# An Antibody Fv on an HMA Domain: A Study in Interface Chemistry

The target is an HMA domain-containing protein from Pseudomonadota, and the binder is an antibody Fv, made of a VH and a VL chain.

Target sequence: MPTTTLVITGMQSDDCLRTVMNAIQDLPCIGYVDVSMTTGEATIEHTPMVSEGDIRAAIEGAGFPTK

Starting binder, VH and VL: VH: QVQLVQSGAEVKKPGSSVKVSCKASGGSVSDEEIGWVRQAPGQGLEWVGSVFLFFDKINYARKFQGRVTITADKSSNIAYMELTSLRFEDTAVYYCARQKMFRVPDSGGGPSSFLNVWGQGTTVTVSS VL: QSALTQPPSASGSPGQSVTISCTGTYNDVGDYDTVSWYQQHAGKVPKLMIFEVSLRSSGVPDRFSGSKSGNTASLTVSGLQAEDEADYYCSSTDTNTERIVFGGGTKLTVL

A model of the two together, with the target as the first chain:
Amino acid sequence: MPTTTLVITGMQSDDCLRTVMNAIQDLPCIGYVDVSMTTGEATIEHTPMVSEGDIRAAIEGAGFPTK
Amino acid sequence: QVQLVQSGAEVKKPGSSVKVSCKASGGSVSDEEIGWVRQAPGQGLEWVGSVFLFFDKINYARKFQGRVTITADKSSNIAYMELTSLRFEDTAVYYCARQKMFRVPDSGGGPSSFLNVWGQGTTVTVSS
Amino acid sequence: QSALTQPPSASGSPGQSVTISCTGTYNDVGDYDTVSWYQQHAGKVPKLMIFEVSLRSSGVPDRFSGSKSGNTASLTVSGLQAEDEADYYCSSTDTNTERIVFGGGTKLTVL
Repeated sequence: MPTTTLVITGMQSDDCLRTVMNAIQDLPCIGYVDVSMTTGEATIEHTPMVSEGDIRAAIEGAGFPTK
Repeated sequence: QVQLVQSGAEVKKPGSSVKVSCKASGGSVSDEEIGWVRQAPGQGLEWVGSVFLFFDKINYARKFQGRVTITADKSSNIAYMELTSLRFEDTAVYYCARQKMFRVPDSGGGPSSFLNVWGQGTTVTVSS
Repeated sequence: QSALTQPPSASGSPGQSVTISCTGTYNDVGDYDTVSWYQQHAGKVPKLMIFEVSLRSSGVPDRFSGSKSGNTASLTVSGLQAEDEADYYCSSTDTNTERIVFGGGTKLTVL
């Protein structure tokens, strides 16, 4: 099962979390999304039709660097 | 962006079956979870079930277990909901929708699903 | 029976705030921990307003807010406007079965 694990930095408010989660929800091919605002840890289950790079680009495009 | 377009209205007799189609465009039906929700006239929303073809995930509301079959066909890019042994109370608008499942552990909640892209609805009327 | 209970109606005057409740009950099939909210105008398809208790979907005005205390989730509509007149549904997910349940709906009337 394709799974991307990454760390989202710079989320400091509920507005930041909302922006990130809306960016991820707009991506195709996402099955399950687990995001901690406290640690920035994200686990995203997806199909192979979307890549780790696509996911990072969506989050970074919303203004939040990833590790 | 995924769009969902449903088949046209159906008039059915009690005891028969109906199969409603939901065609995806701007994405693949196999790479999305497609949920089904119905709404009887003047009534509330009622979740029927869902399919996520890529993950072989099919789920039905307890009320519909045994009467509903939800499927998706990758080659045509269409999801289907078939309801059998129709009764008058099955008269409703049937919606398909893209379903997502998210979790934010900080809030203390478990995973939850929501429906963020909706088809236009298919009216099914069961009458004698 | 729905595991989520909403008042059947609510009302307010333009510019005021209205809060719609959604109360869950524990049952044998699992917990209903998080709530989403949908708006449905008469004759229209439902629209996701809030997910994960409090996160507004894209394009939803910030006068819509969600919260939860104990088994009760709340949708608050502040600065009430005529176009807010609609039916509002909460929904949640059984964490064990992943089945979705909707509340019975609340008809919001703007006076």

Every structure here, and every gain, loss or tie in binding, is a computed estimate, not a laboratory measurement. Residues are numbered sequentially along each chain as shown.

## CDR-H2 and the CDR-H3 loop

The first mutant carries VH Lys57→Leu, in CDR-H2. Lys57 has no lasting contact with the target in the starting model. With leucine here, the binder is predicted to bind the target more loosely, so the starting design remains the working design. Leu57 finds no lasting contact either, and the one gain is elsewhere, where VH Asp106 packs against target Thr38. The contacts do not explain the loss.

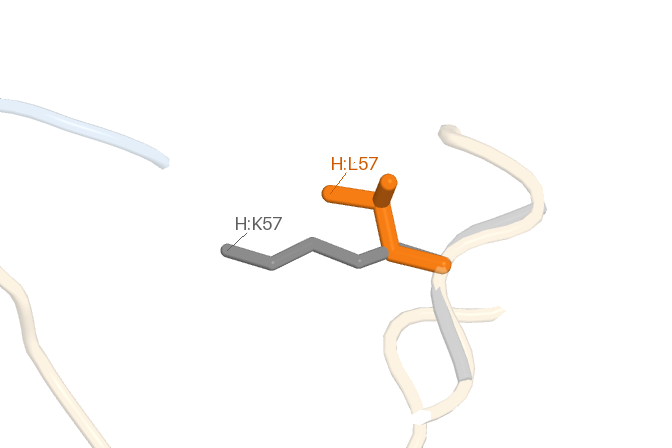
Close-up of VH Lys57→Leu, with the old side chain in gray and the new one in orange; no target residue, which would be blue, lies close enough to be drawn. In every panel, a dashed line is a polar contact in that particular model; the text counts only contacts that most of the models share.

The next mutant carries VH Pro111→Trp, in CDR-H3. Pro111 packs against target Tyr32, on a strand. The tryptophan mutant is probably much looser than the working design, by prediction, and is not kept. Trp111 still packs on Tyr32 and adds Val33, but VH Arg103 loses its packing on Tyr32 and Asp34, and VL Leu55 loses Arg18. The likely reason is size: a bulky side chain seems to gain its own contact at its neighbors' expense.

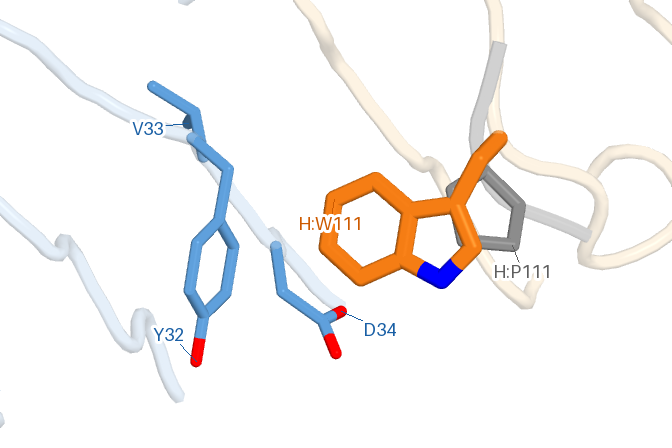
Close-up of VH Pro111→Trp beside target Tyr32, Val33 and Asp34.

Also in CDR-H3, VH Pro105→Ser replaces a proline that only grazes target Asp34, Val35 and Ser36. The serine mutant's predicted grip on the target is tighter than before, and the change is carried forward. Ser105 pairs with Val35 backbone to backbone, and its side chain also hydrogen-bonds to the Val35 backbone. Proline has neither a backbone N–H nor a polar side chain to offer, so the added hydrogen bonding is a plausible source of the gain.

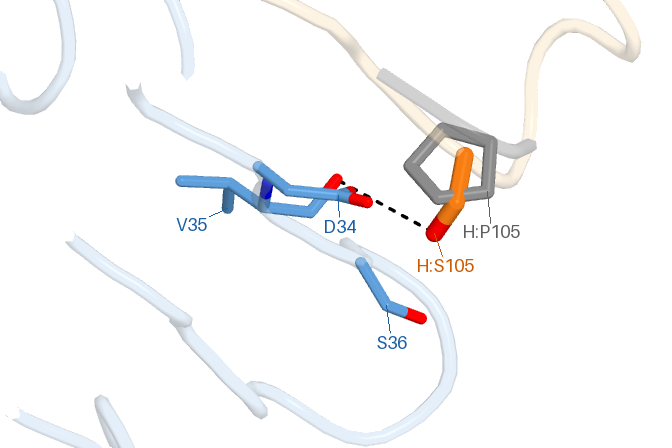
Close-up of VH Pro105→Ser beside target Asp34, Val35 and Ser36.

## CDR-H1 and the aromatic side chains

VH Asp31→Ser lies in CDR-H1. Asp31 packs on target Cys29, Thr47 and Met49 and hydrogen-bonds to Thr47. As for the serine mutant, it is predicted to end up binding worse, and the working design keeps its aspartate. Ser31 still packs on Cys29 and Thr47, but the hydrogen bond and the Met49 contact are gone, and VH Phe52 and Phe55 both lose their packing on Thr47. The smaller, uncharged side chain probably holds this loop region less well.

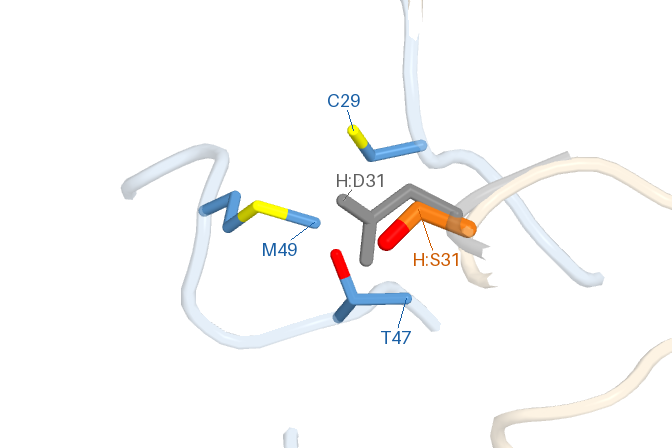
Close-up of VH Asp31→Ser beside target Cys29, Thr47 and Met49.

VH Phe102→Trp returns to CDR-H3. Phe102 packs on Met21, Ile24 and Gln25 of the target's helix and on Val33 of a strand. Were the binder to take on this change, the predicted result would be a large loss of binding; phenylalanine stays. Trp102 keeps only Met21. VH Phe55 gains Gly31, while VH Asp31 loses its hydrogen bond to Thr47 and its packing on Thr47 and Met49. Tryptophan is larger than phenylalanine, and the likely reading is that it does not fit the same space.

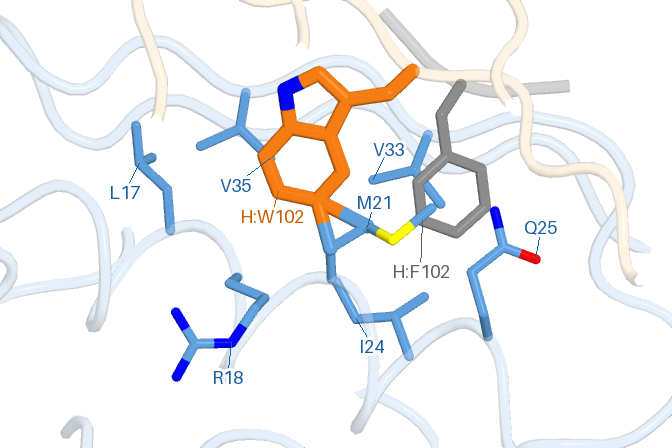
Close-up of VH Phe102→Trp beside target Met21, Ile24, Gln25 and Val33, with Leu17, Arg18 and Val35 nearby.

VH Phe52→Val is in CDR-H2, where Phe52 packs on target Ile30, Gly31 and Thr47. With valine, this binder is predicted to bind the target much more loosely, and the change is dropped. Val52 makes no lasting contact with the target. VH Lys100 gains a side-chain hydrogen bond to the backbone of Ile30, which evidently does not compensate in the prediction. Valine is probably too small to replace the aromatic ring's contact surface.

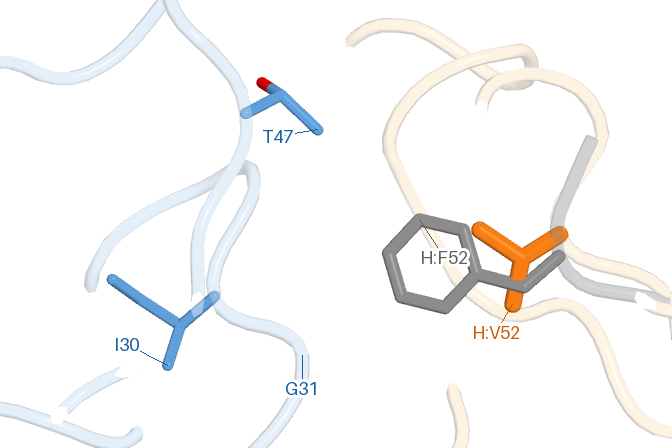
Close-up of VH Phe52→Val beside target Ile30, Gly31 and Thr47.

## CDR-L2 and the base of CDR-H3

On the light chain, VL Ser57→Pro alters a CDR-L2 residue that makes only slight contact with target Asn22 and Gln25. The proline mutant is probably tighter than the working design, by prediction, and becomes the new one. Pro57 itself makes only slight contact, now with Arg18 and Asn22. Around it, VL Phe51 packs on Gln25, the VL Arg56 backbone hydrogen-bonds to Arg18, and VH Phe54 packs on Pro2, while the VL Ser58 backbone loses its hydrogen bond to Asn22. Proline restricts the backbone, which may steady the loop, but the contacts do not settle the matter.

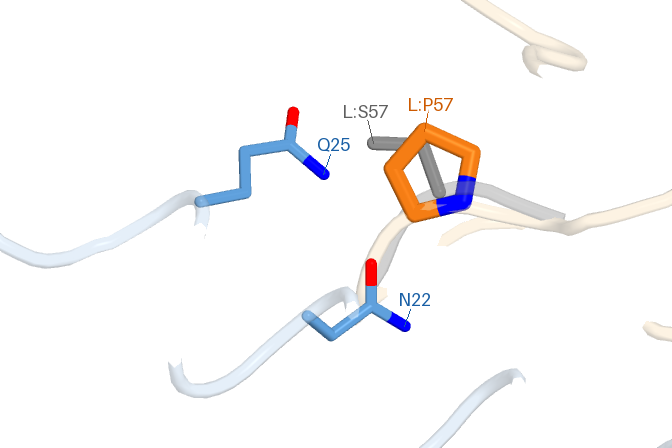
Close-up of VL Ser57→Pro beside target Asn22 and Gln25.

VH Asn116→Trp sits near the end of CDR-H3. Asn116 packs on target Gln25 and hydrogen-bonds to it. The tryptophan mutant's predicted grip on the target is looser than before, so asparagine is retained. Trp116 still packs on Gln25 but makes no hydrogen bond. VH Arg98 shifts its hydrogen bond from the Gln25 backbone to that of Leu27, VH Lys100 packs on Gln25, VH Asp106 packs on Thr38, and VL Phe51 loses Gln25. Giving up a polar match with glutamine for bulk is a likely part of the cost.

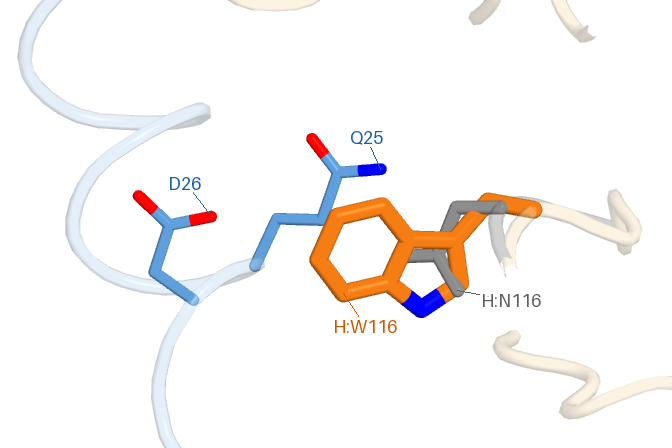
Close-up of VH Asn116→Trp beside target Gln25 and Asp26.

VH Asp106→Ala removes a side chain rich in contacts. Asp106 packs on target Ser36 and Met37 and hydrogen-bonds to the side chains of Ser36 and Thr38 and to the backbone of Met37 and Thr38. As for the alanine mutant, it is predicted to bind far worse, and it is set aside. Ala106 only grazes Thr38. Farther off, VH Arg98 loses its hydrogen bond to the Gln25 backbone and VH Asn116 its packing on Gln25. Alanine cannot make side-chain hydrogen bonds, which probably accounts for much of the loss.

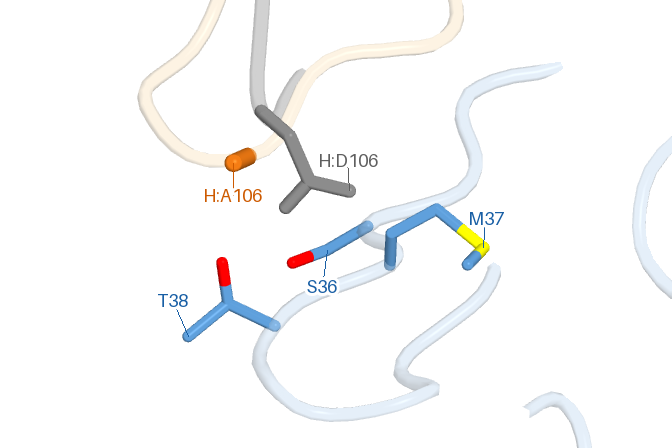
Close-up of VH Asp106→Ala beside target Ser36, Met37 and Thr38.

VH Pro111→Ile revisits the proline that packs on target Tyr32. Were the binder to take on isoleucine, the predicted result would be a loss of binding, and proline stays. Ile111 makes only marginal contact with Tyr32. VH Ser105 gains a hydrogen bond to Asp34 and VH Asp106 packs on Thr38, but VH Arg98 and Asn116 lose contacts with Gln25. Isoleucine is greasy enough for this spot, so its different shape, rather than its polarity, is the likelier problem.

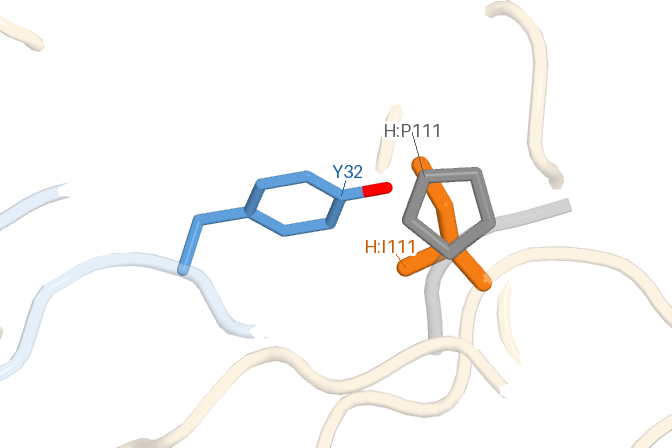
Close-up of VH Pro111→Ile beside target Tyr32.

## CDR-H2 and CDR-H3 against the helix and strand

VH Phe52→Leu tests another aliphatic side chain where phenylalanine packs on target Ile30, Gly31 and Thr47. With leucine, this binder is predicted to bind more loosely, and the working design is unchanged. Leu52 only brushes Gly31, and VH Phe54 loses Pro2, though VH Asp106 gains packing on Thr38. As with valine, the lost aromatic surface is the probable cause; the predicted penalty is smaller for the larger leucine.

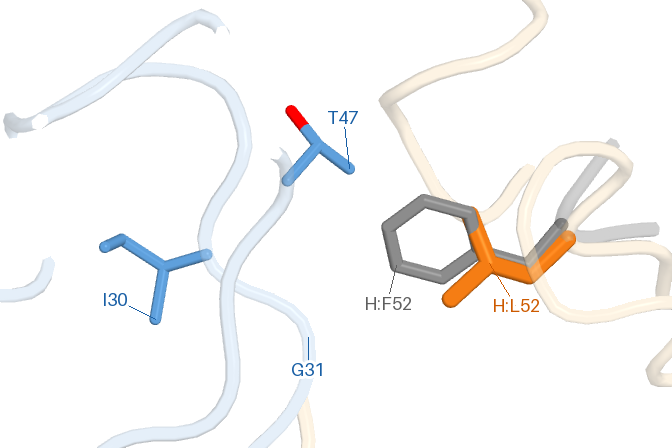
Close-up of VH Phe52→Leu beside target Ile30, Gly31 and Thr47.

VH Phe102→His puts a smaller, more polar ring where phenylalanine packs on target Met21, Ile24, Gln25 and Val33. The histidine mutant is probably much looser than the working design, by prediction, and is not adopted. His102 keeps Met21, Gln25 and Val33 but loses Ile24. VH Asn116 loses Gln25, and on the light chain a backbone hydrogen bond from Ser58 to Asn22 appears as one from Arg56 to Arg18 disappears. A polar ring is likely a poor match for this largely greasy patch.

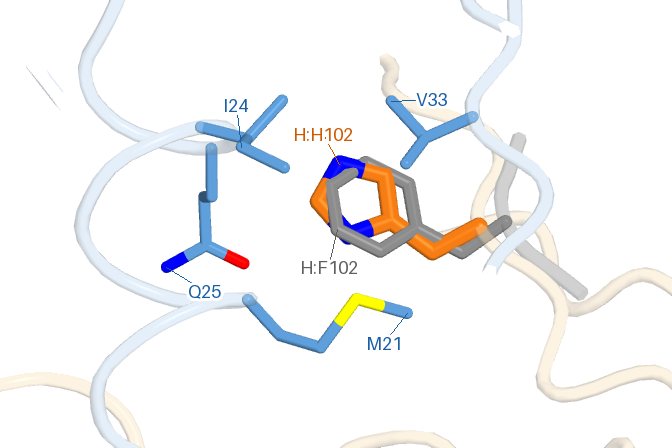
Close-up of VH Phe102→His beside target Met21, Ile24, Gln25 and Val33.

VH Lys100→Arg keeps the positive charge in CDR-H3. The Lys100 side chain hydrogen-bonds to the backbone of target Leu27. The arginine mutant's predicted grip is tighter than before, and the change joins the working design. Arg100 hydrogen-bonds to the backbone of both Gln25 and Leu27 and to the Gln25 side chain, and packs on Ile30. VH Phe102 loses Ile24 and VH Asn116 loses Gln25. Arginine's larger side chain, with more hydrogen-bonding groups, plausibly outweighs those losses.

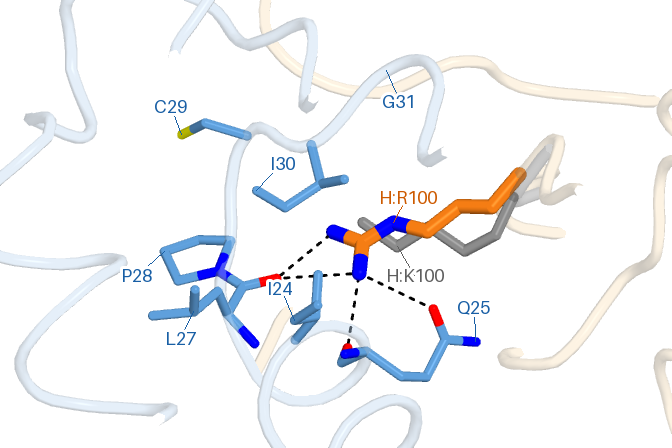
Close-up of VH Lys100→Arg beside target Gln25, Leu27 and Ile30, with Ile24, Pro28, Cys29 and Gly31 nearby.

VH Arg103→His alters a CDR-H3 residue that packs on target Tyr32 and Asp34, forms a salt bridge with Asp34, and pairs through its backbone with Val33 and Val35. As for the histidine mutant, it is predicted to bind about as well as before, and arginine stays. His103 keeps the packing and both backbone pairings; only the salt bridge goes. In this model, that salt bridge appears to add little.

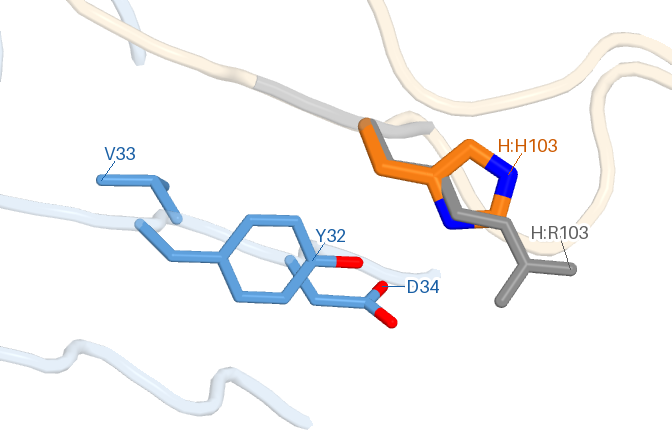
Close-up of VH Arg103→His beside target Tyr32, Val33 and Asp34.

## CDR-H1 and CDR-L2 at the edges

VH Glu32→Val is in CDR-H1, where the Glu32 side chain hydrogen-bonds to the backbone of target Cys29. Were the binder to take on valine, the predicted result would be a large loss of binding, so glutamate stays. Val32 has no lasting contact. VH Asp31 loses its hydrogen bond to Thr47 and its packing on Met49, and VH Phe52 loses Gly31, despite new contacts from VH Arg100 to Gln25 and from the Ser105 backbone to Asp34. Valine's side chain cannot hydrogen-bond, a likely root of the loss.

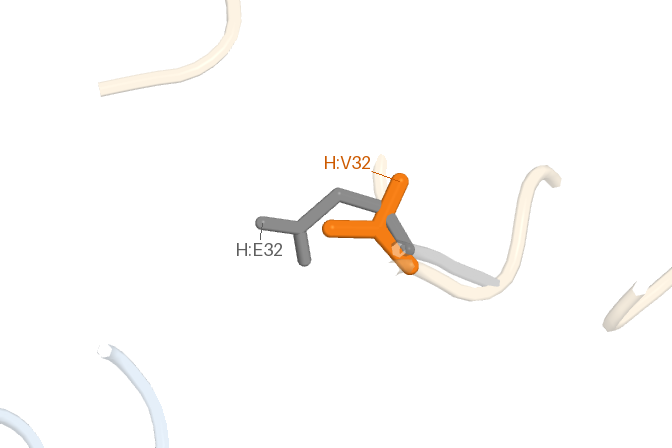
Close-up of VH Glu32→Val, with the old binder laid onto the new pose; no target residue lies close enough to be drawn.

VL Ser58→Thr is in CDR-L2, where Ser58 lightly touches target Arg18, Asn22 and Asp26. With threonine, this binder is predicted to bind the target just like the working design, which keeps serine. Thr58 lightly touches Asn22 and Asp26. The two side chains are similar, both small and bearing a hydroxyl, which fits the lack of any difference.

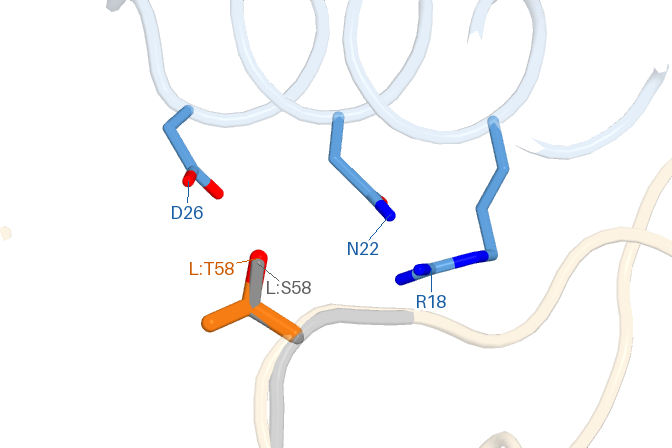
Close-up of VL Ser58→Thr beside target Arg18, Asn22 and Asp26.

## The whole interface and what this target wants

The best design overall carries VH Pro105→Ser, VL Ser57→Pro and VH Lys100→Arg, and is predicted to bind far more tightly than the starting design.

Final binder, VH and VL: VH: QVQLVQSGAEVKKPGSSVKVSCKASGGSVSDEEIGWVRQAPGQGLEWVGSVFLFFDKINYARKFQGRVTITADKSSNIAYMELTSLRFEDTAVYYCARQRMFRVSDSGGGPSSFLNVWGQGTTVTVSS VL: QSALTQPPSASGSPGQSVTISCTGTYNDVGDYDTVSWYQQHAGKVPKLMIFEVSLRPSGVPDRFSGSKSGNTASLTVSGLQAEDEADYYCSSTDTNTERIVFGGGTKLTVL

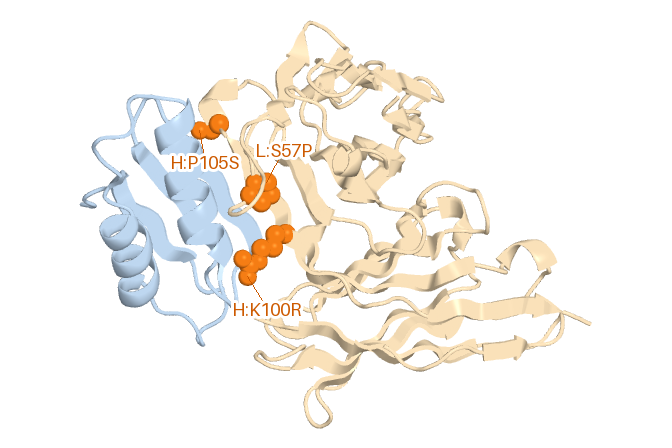
The whole final complex, with the target in pale blue, the binder in pale orange, and the side chains that differ from the start as orange spheres.

The predictions favor a binder that meets the target's helix and neighboring strand with well-fitted aromatic side chains. VH position 102 wants phenylalanine: both a larger ring and a more polar one are predicted to cost a great deal. VH position 52 also wants phenylalanine, since valine and leucine lose most of its contact.

Around these, the predictions favor polar side chains that meet the target's backbone and polar groups. Asp106 reaches Ser36 to Thr38, Glu32 reaches Cys29, and Asp31 reaches Thr47; trimming or neutralizing any of them is predicted to hurt. Arginine at VH 100 is favored over lysine, and serine at VH 105 over proline. At VH 111, however, proline is favored over both tryptophan and isoleucine, and at VH 116 asparagine is favored over tryptophan.

Some positions teach less. Histidine can stand in for Arg103, and threonine for VL Ser58, with no predicted difference. The benefit of proline at VL 57 and the cost of leucine at VH 57 are predicted without a clear explanation in the contacts. What to avoid, then, is bulk forced into CDR-H3, small aliphatic side chains in place of Phe52, and the loss of side chains that hydrogen-bond to the target.